Interviewer: The target is the transcriptional regulator MraZ from Cardiobacteriaceae: MFRGIYHITLDTKGRLSVPAKVRAQFEAESAGGLILTAELEGQLLLYTLPEWEKVEEKLVNLPSFDPQIRRLKRLYMGNAAECELDSTGRILIPPPLRQRVGLDKKVVLSGMGNKFELWAQEAWDAINVQDADELRADGLDLTGALETLAL

The starting design is an 87-residue minibinder: SKEEMKEELALIIANGDSFVKDALAGKAKEPESRSYLMYVLVKAKKLAKKNPEVKRLLEKLVKAKDKEEALKILIEILDVLRKEKNQ

Co-folded model of the target and the binder:
């Protein structure tokens, strides 16, 4: 189960220094690699190989004659890139994937259960503003409950 | 699909359980704990549009007077979601 939010600065070659807690978890749960791929909403997804294989099996079994399904398959499977932790605990984010989501120096690695999401810092900040607005909306303002519980 | 709904519910429950564990350990202020809670509340509010029991519990949560009462209500919401996931 992947949890946590980590604010990380990429190096000049586009390598992500994986936090020690996450590295230990990848070493325990990864069976020979990691997979980076794209998501429609402008982030990257980072899976261990076993978790990616579950997702891949579901995608392969979807009917290919549906144009929307073909687009989904192209996005997730076509952009999938194998990567590995190097000896210093970093992974290289391939340039096409960095360009696709606008990754520069500052990024956010966010645990999402069976995977991590990888966001440009600016895109992450915009999502957080949007989430706070959603808590306030529609006459059911949960921002007070959020603050009370987070004490 | 039904499988996708179960996976979404499992993720909401996992984030909620992580927050509850942190809150009981005095770690609710940590950034990752706050993010667990944000995820749960946003998703539960969306589910409330189609689930009257979740809506009722969120309305009760808005009125909670302190952290202890709010946390009990949050746990109750998570129990409702576990029940739904297992259907």
């Amino acid at each position: 189960m992947f949890r946590g939010i980590y604010h990380i600065t990429l190096d000049t070659k586009g390598r992500l220094s994986v936090p020690a807690k996450v590295r230990a978890q990848f070493e325990a749960e990864s069976a020979g690699g990691l997979i980076l791929t794209a998501e429609l909403e402008g982030q990257l997804l980072l899976y261990t190989l076993p978790e990616w294989e579950k997702v891949e099996e579901k995608l392969v079994n979807l009917p290919s004659f549906d144009p929307q399904i073909r687009r989904l398959k192209r996005l997730y499977m076509g952009n999938a890139a194998e990567c590995e932790l190097d000896s210093t605990g970093r992974i290289l984010i391939p340039p096409p994937l960095r360009q696709r989501v606008g990754l520069d120096k500052k990024v956010v690695l966010s645990g999402m259960g069976n995977k991590f999401e990888l966001w440009a810092q600016e895109a992450w900040d915009a999502i957080n503003v949007q989430d706070a607005d959603e808590l306030r909306a529609d006459g059911l303002d949960l921002t007070g409950a959020l603050e009370t519980l987070a004490l | 699909s039904k499988e996708e709904m179960k996976e979404e519910l499992a993720l909401i429950i996992a984030n909620g359980d992580s927050f509850v564990k942190d809150a009981l350990a005095g770690k609710a202020k940590e950034p990752e704990s706050r993010s667990y809670l944000m995820y749960v509340l946003v998703k539960a509010k969306k589910l409330a549009k189609k689930n009257p029991e979740v809506k009722r519990l969120l309305e009760k949560l808005v009125k909670a007077k302190d952290k202890e009462e709010a946390l009990k209500i949050l746990i109750e919401i998570l129990d409702v979601l576990r029940k739904e996931k297992n259907q």

Where do they meet?

Designer: The binder's four helices engage the target's largely helical C-terminal stretch, from D131 to L151, along with its I5 and M112. Every structure here, and every verdict on binding, is computed rather than measured.

Interviewer: Round one makes P31I and S35E in binder helix 2. P31 has no steady contact, and S35 rests on the target's I5. Does the pair strengthen or weaken the complex?

Designer: It's predicted to strengthen it, and both edits stay. I31 meets the target's H7, while E35 touches I5 and W124 and hydrogen-bonds to H7 and W124. Glutamate's reach probably helps, though the edits share the credit.

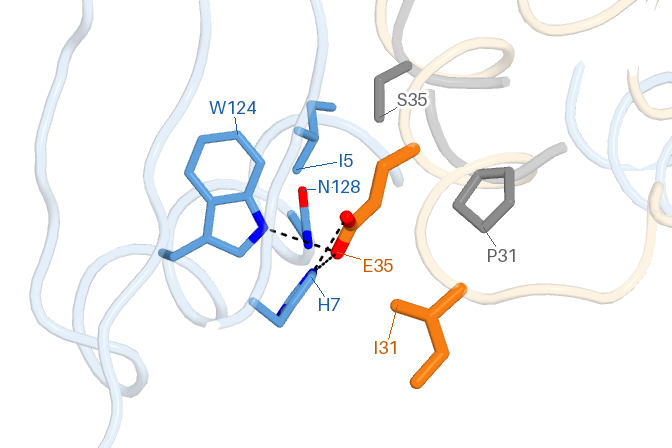
S35E and P31I beside the target's I5, H7, W124 and N128, with old side chains gray, new ones orange and target residues blue. Throughout, dashed lines are the polar contacts of just the one model drawn; some don't hold up in repeat predictions, and the text doesn't count them.

Interviewer: Next is M38L in helix 2, where methionine touches the target's D131, A132, L135 and L146. Does the variant hold on as well?

Designer: Even better, in the prediction, so it joins the running best. L38 sits against N128 and D131, E35 gains a hydrogen bond to N128, and the binder's L41 reaches L135. The shorter side chain may let its neighbours settle closer.

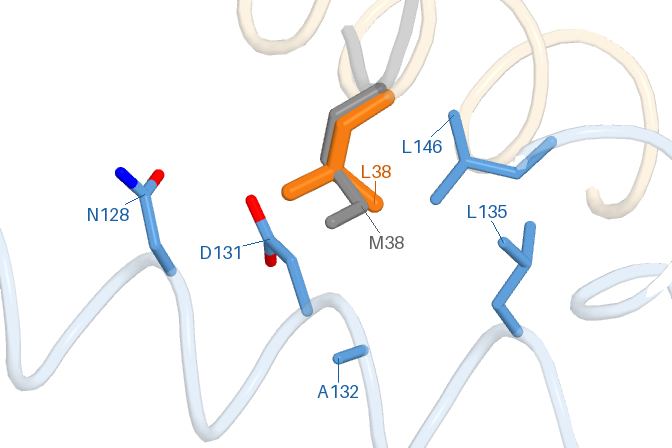
M38L near the target's N128, D131, A132, L135 and L146.

Interviewer: Suppose we swap in L11A, K45N and L61F. L11 touches the target's M112, and L61 its A145. K45, in helix 2, hydrogen-bonds to the backbone of E134, L135, A137 and L140. An upgrade?

Designer: No, a large predicted downgrade, with no reliable bound arrangement. Asparagine may be too short for lysine's job, but any of the edits could be responsible.

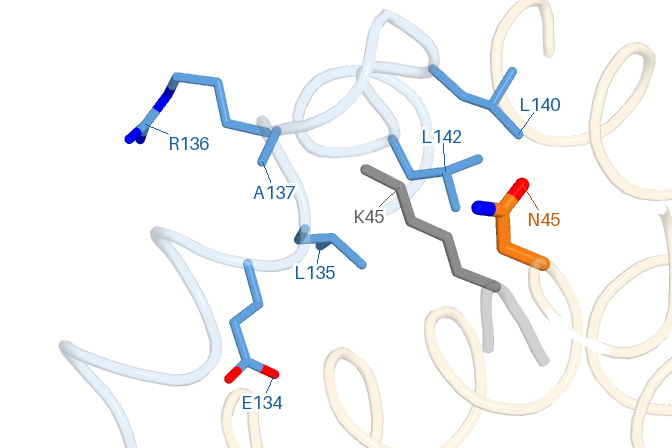
K45N beside the target's E134, L135, A137 and L140.

Interviewer: How does binding shift with Y36F, K45R and K67Y? Y36 hydrogen-bonds to the target's backbone at I5, K67 at L151, and K45 around L135.

Designer: Sharply downward in the model, which can't place the binder confidently. Each edit removes or reshapes a hydrogen-bond donor, so the blame can't be divided.

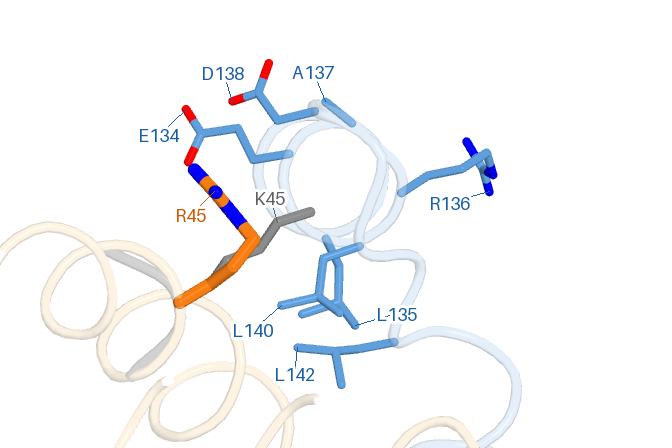
K45R beside the target's E134, L135, A137 and L140.

Interviewer: Could L41Y, K46G and L74F weaken the interaction? L41 lies against the target's L135 and L146, K46 forms a salt bridge with E134, and L74 grazes L149.

Designer: Yes, the prediction is much weaker, with no dependable pose. The rings may crowd the packing, while glycine gives up the charge and may loosen helix 2.

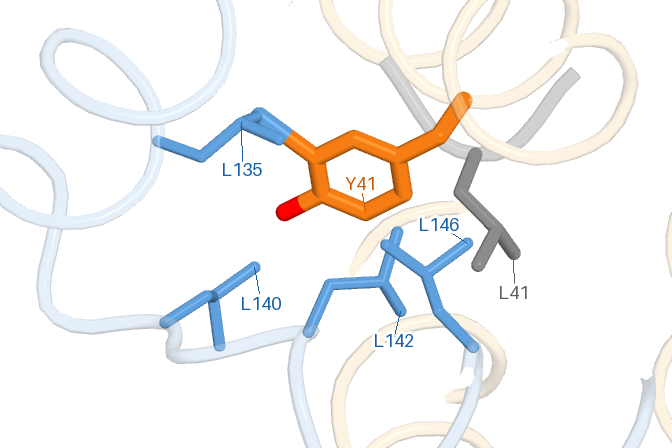
L41Y among the target's L135, L140, L142 and L146.

Interviewer: If the binder carried only K45M, replacing that backbone-bonding lysine, would binding get stronger?

Designer: No, it's expected to weaken. Methionine touches the target's L135, A137, L140 and L142, but the hydrogen bonds vanish. Lysine's charged tip probably caps the end of a target helix, where backbone carbonyls need partners.

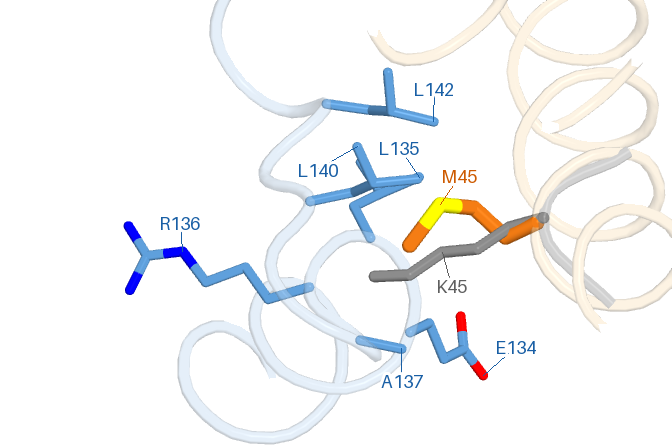
K45M beside the target's E134, L135, A137, L140 and L142.

Interviewer: E32, in helix 2, rests against the target's H7. Does E32F strengthen or weaken the complex?

Designer: It greatly weakens the modelled complex, leaving no trustworthy pose. That modest contact doesn't explain so large a drop.

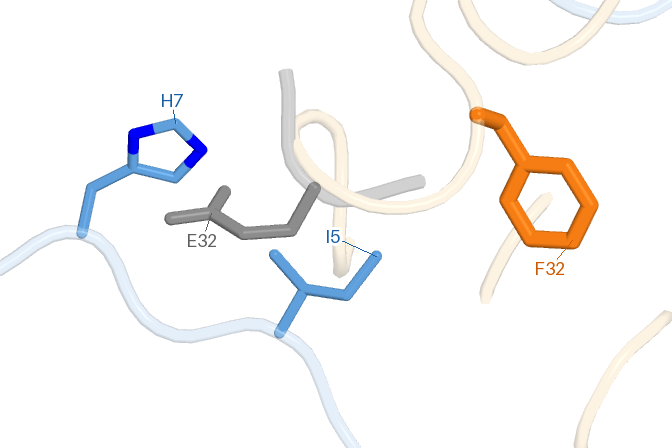
E32F near the target's I5 and H7.

Interviewer: Take F19M, E32D and R34K. F19 touches the target's L149, E32 its H7, and R34 lies on L146 and pairs with E147. Does this variant hold on as well?

Designer: No, far less well by prediction, and its placement is uncertain. Charges are preserved, so shape or reach may matter, though no edit is isolated.

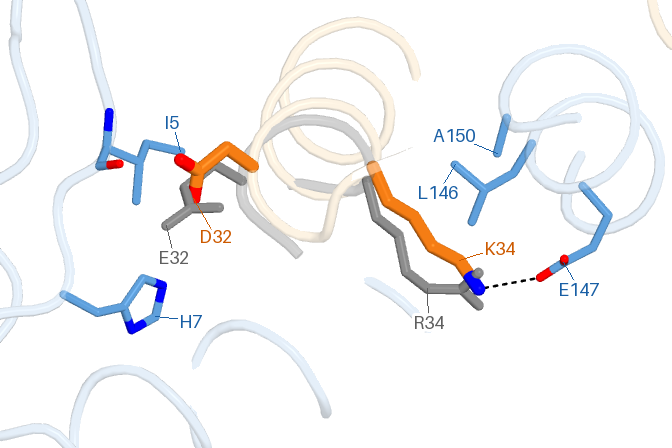
R34K and E32D with the target's H7, L146 and E147.

Interviewer: Suppose we swap in N15Y in helix 1, where asparagine only brushes the target's I5. An upgrade?

Designer: Yes, a large predicted upgrade, and the new running best. Tyrosine lies across the target's R3, G4 and I5 and hydrogen-bonds to the backbone of G4 and G111. Glycines leave backbone exposed, which likely suits a flat ring with a polar tip.

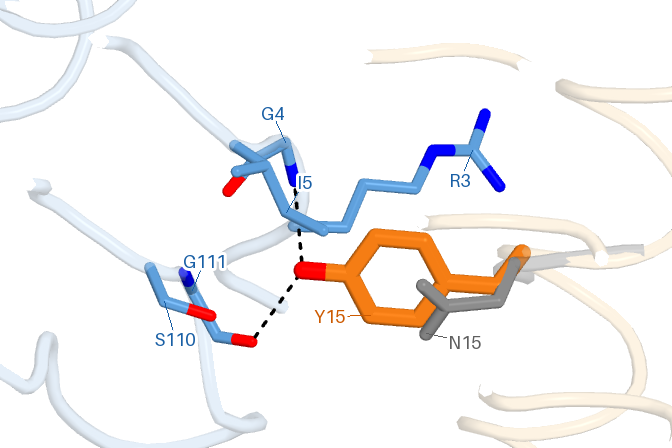
N15Y beside the target's R3, G4, I5 and G111.

Interviewer: How does binding shift with I31P and E35D? I31 now just skims the target's H7, while E35 hydrogen-bonds to H7, W124 and N128.

Designer: Steeply downward, as computed. P31 has no lasting contact, and D35 keeps I5 and H7 but loses W124 and N128. Aspartate seems too short, though proline may contribute.

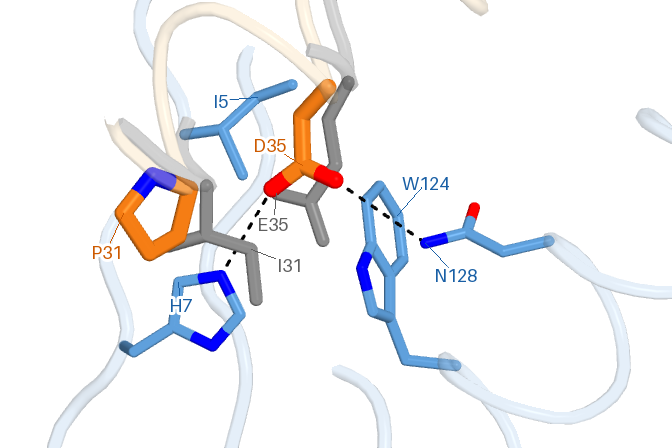
E35D and I31P near the target's I5, H7, W124 and N128.

Interviewer: Could S18T, K45V and L58A weaken the interaction? S18 grazes the target's R3, while K45, besides its backbone bonds, joins helix 3's L58 against L140 and L142.

Designer: Yes, the model has it weaker. T18 makes no steady contact, A58 keeps only L140, and V45 touches L135 and L142 without hydrogen bonding. That echoes K45M, though the other edits may also cost something.

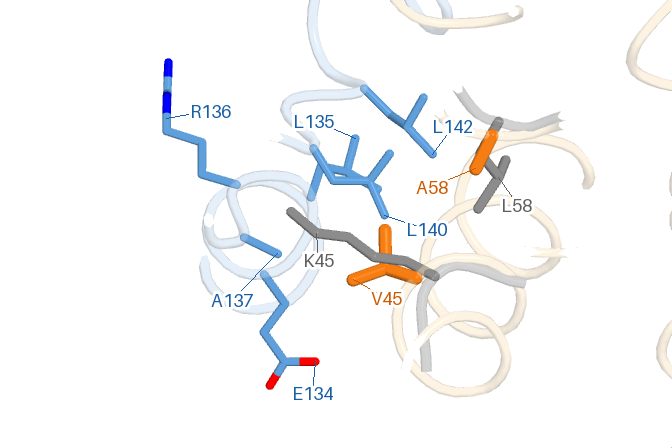
K45V and L58A near the target's L135, L140 and L142.

Interviewer: With E35Q alone, replacing the glutamate bonded to the target's H7, W124 and N128, would binding get stronger?

Designer: No, it's predicted to weaken greatly. Glutamine keeps the packing and the H7 bond but loses the bonds to W124 and N128. Length is apparently insufficient without the carboxylate, whose oxygens both accept hydrogen bonds.

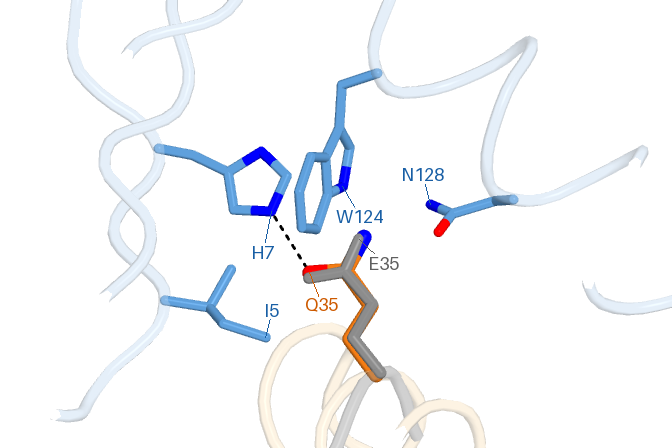
E35Q with the target's I5, H7, W124 and N128.

Interviewer: Do K29E, R34K and L37Y strengthen or weaken the complex? K29, in a loop, touches the target's L151, R34 pairs with E147, and L37 lies against L146 and L149.

Designer: They weaken it severely in the prediction, and no convincing pose emerges. Tyrosine may crowd those leucines. R34K is suspect again, but is never tried alone.

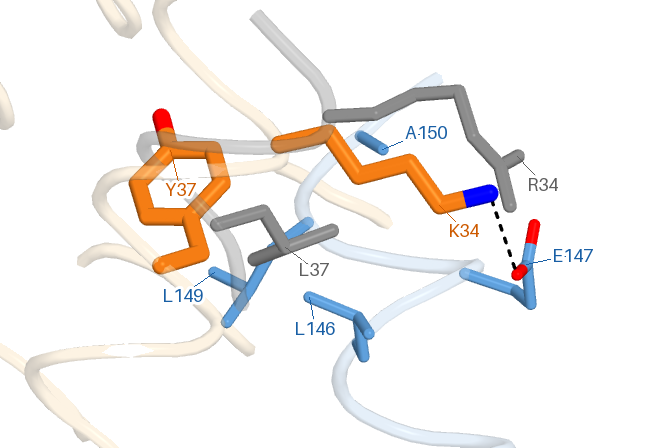
R34K and L37Y near the target's L146, E147 and L149.

Interviewer: Now S18D, K29S and V62A. S18 skims the target's R3, K29 touches L151, and V62, in helix 3, meets L142. Does the variant hold on as well?

Designer: Even better, by computation, and all three enter the running best. D18 forms a salt bridge with R3, S29 makes a backbone-to-backbone hydrogen bond with A150, and A62 only grazes L140 through L142. The charge pair is a plausible cause, but isn't isolated.

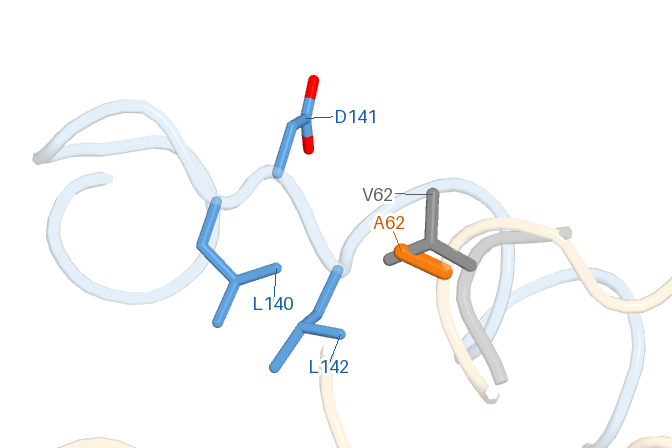
V62A beside the target's L140, D141 and L142.

Interviewer: Suppose we swap in E35S and K45L. E35 bonds to the target's H7 and W124, and K45 to the backbone around L135. An upgrade?

Designer: No, a major predicted downgrade. S35 retains only I5, and L45 merely nestles against L135, L140 and L142. Losing hydrogen bonds at both positions likely explains it.

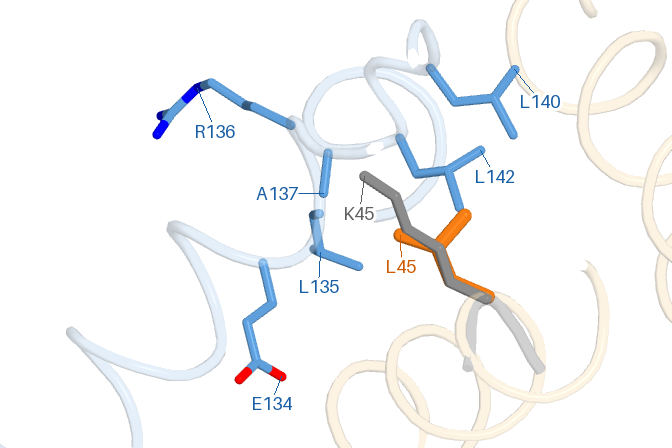
K45L beside the target's L135, L140 and L142.

Interviewer: How does binding shift with L11E, L58F and E59V? L11 touches the target's M1 and M112, L58 its L140 and L142, and E59 brushes L140.

Designer: Far downward in the model, with no credible docking. A charge between methionines is probably costly, though the helix 3 edits could matter too.

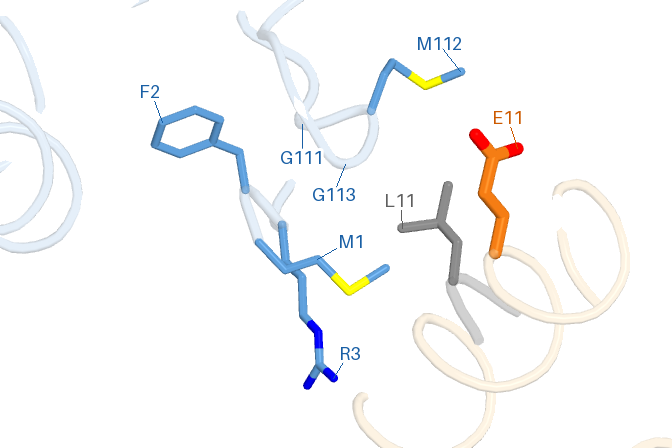
L11E near the target's M1 and M112.

Interviewer: Could D18W weaken the interaction? That aspartate pairs with the target's R3.

Designer: Yes, a large weakening is predicted. Tryptophan lies on R3 and G4, but the salt bridge is gone, suggesting that charge matters more here than bulk.

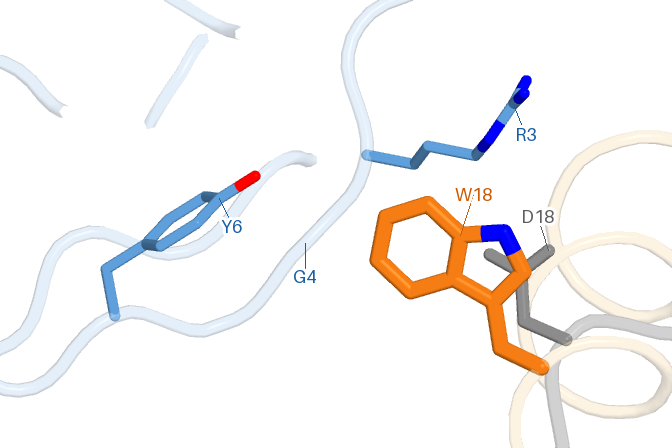
D18W near the target's R3, G4 and Y6.

Interviewer: Which design is best overall?

Designer: The one carrying N15Y, S18D, K29S, P31I, S35E, M38L and V62A. Its interface is confidently modelled, and it's predicted to bind far better than the start: SKEEMKEELALIIAYGDDFVKDALAGKASEIESREYLLYVLVKAKKLAKKNPEVKRLLEKLAKAKDKEEALKILIEILDVLRKEKNQ

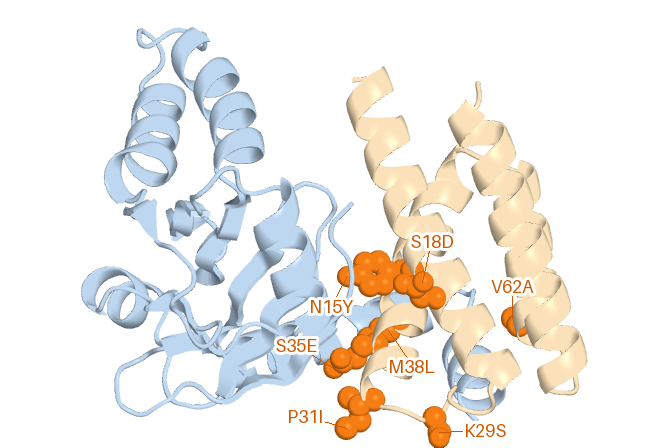
The final complex, with the target pale blue, the binder pale orange and side chains that differ from the start as orange spheres.

Interviewer: So what does this target want?

Designer: The predictions favor precise polar partners around a hydrophobic core. On the binder, that means tyrosine at 15 against the target's G4 and G111 backbone, aspartate at 18 facing R3, glutamate at 35 for H7 and W124, and lysine at 45 for the backbone from E134 to L140. Leucine beats methionine at 38.

Leucines at 11, 37, 41 and 58 supply hydrophobic packing, and R34 and K46 pair with the target's E147 and E134, though these are only tested in combinations. The predictions argue against shortening or neutralizing E35, making position 45 hydrophobic, and putting bulky rings at 18 or 32.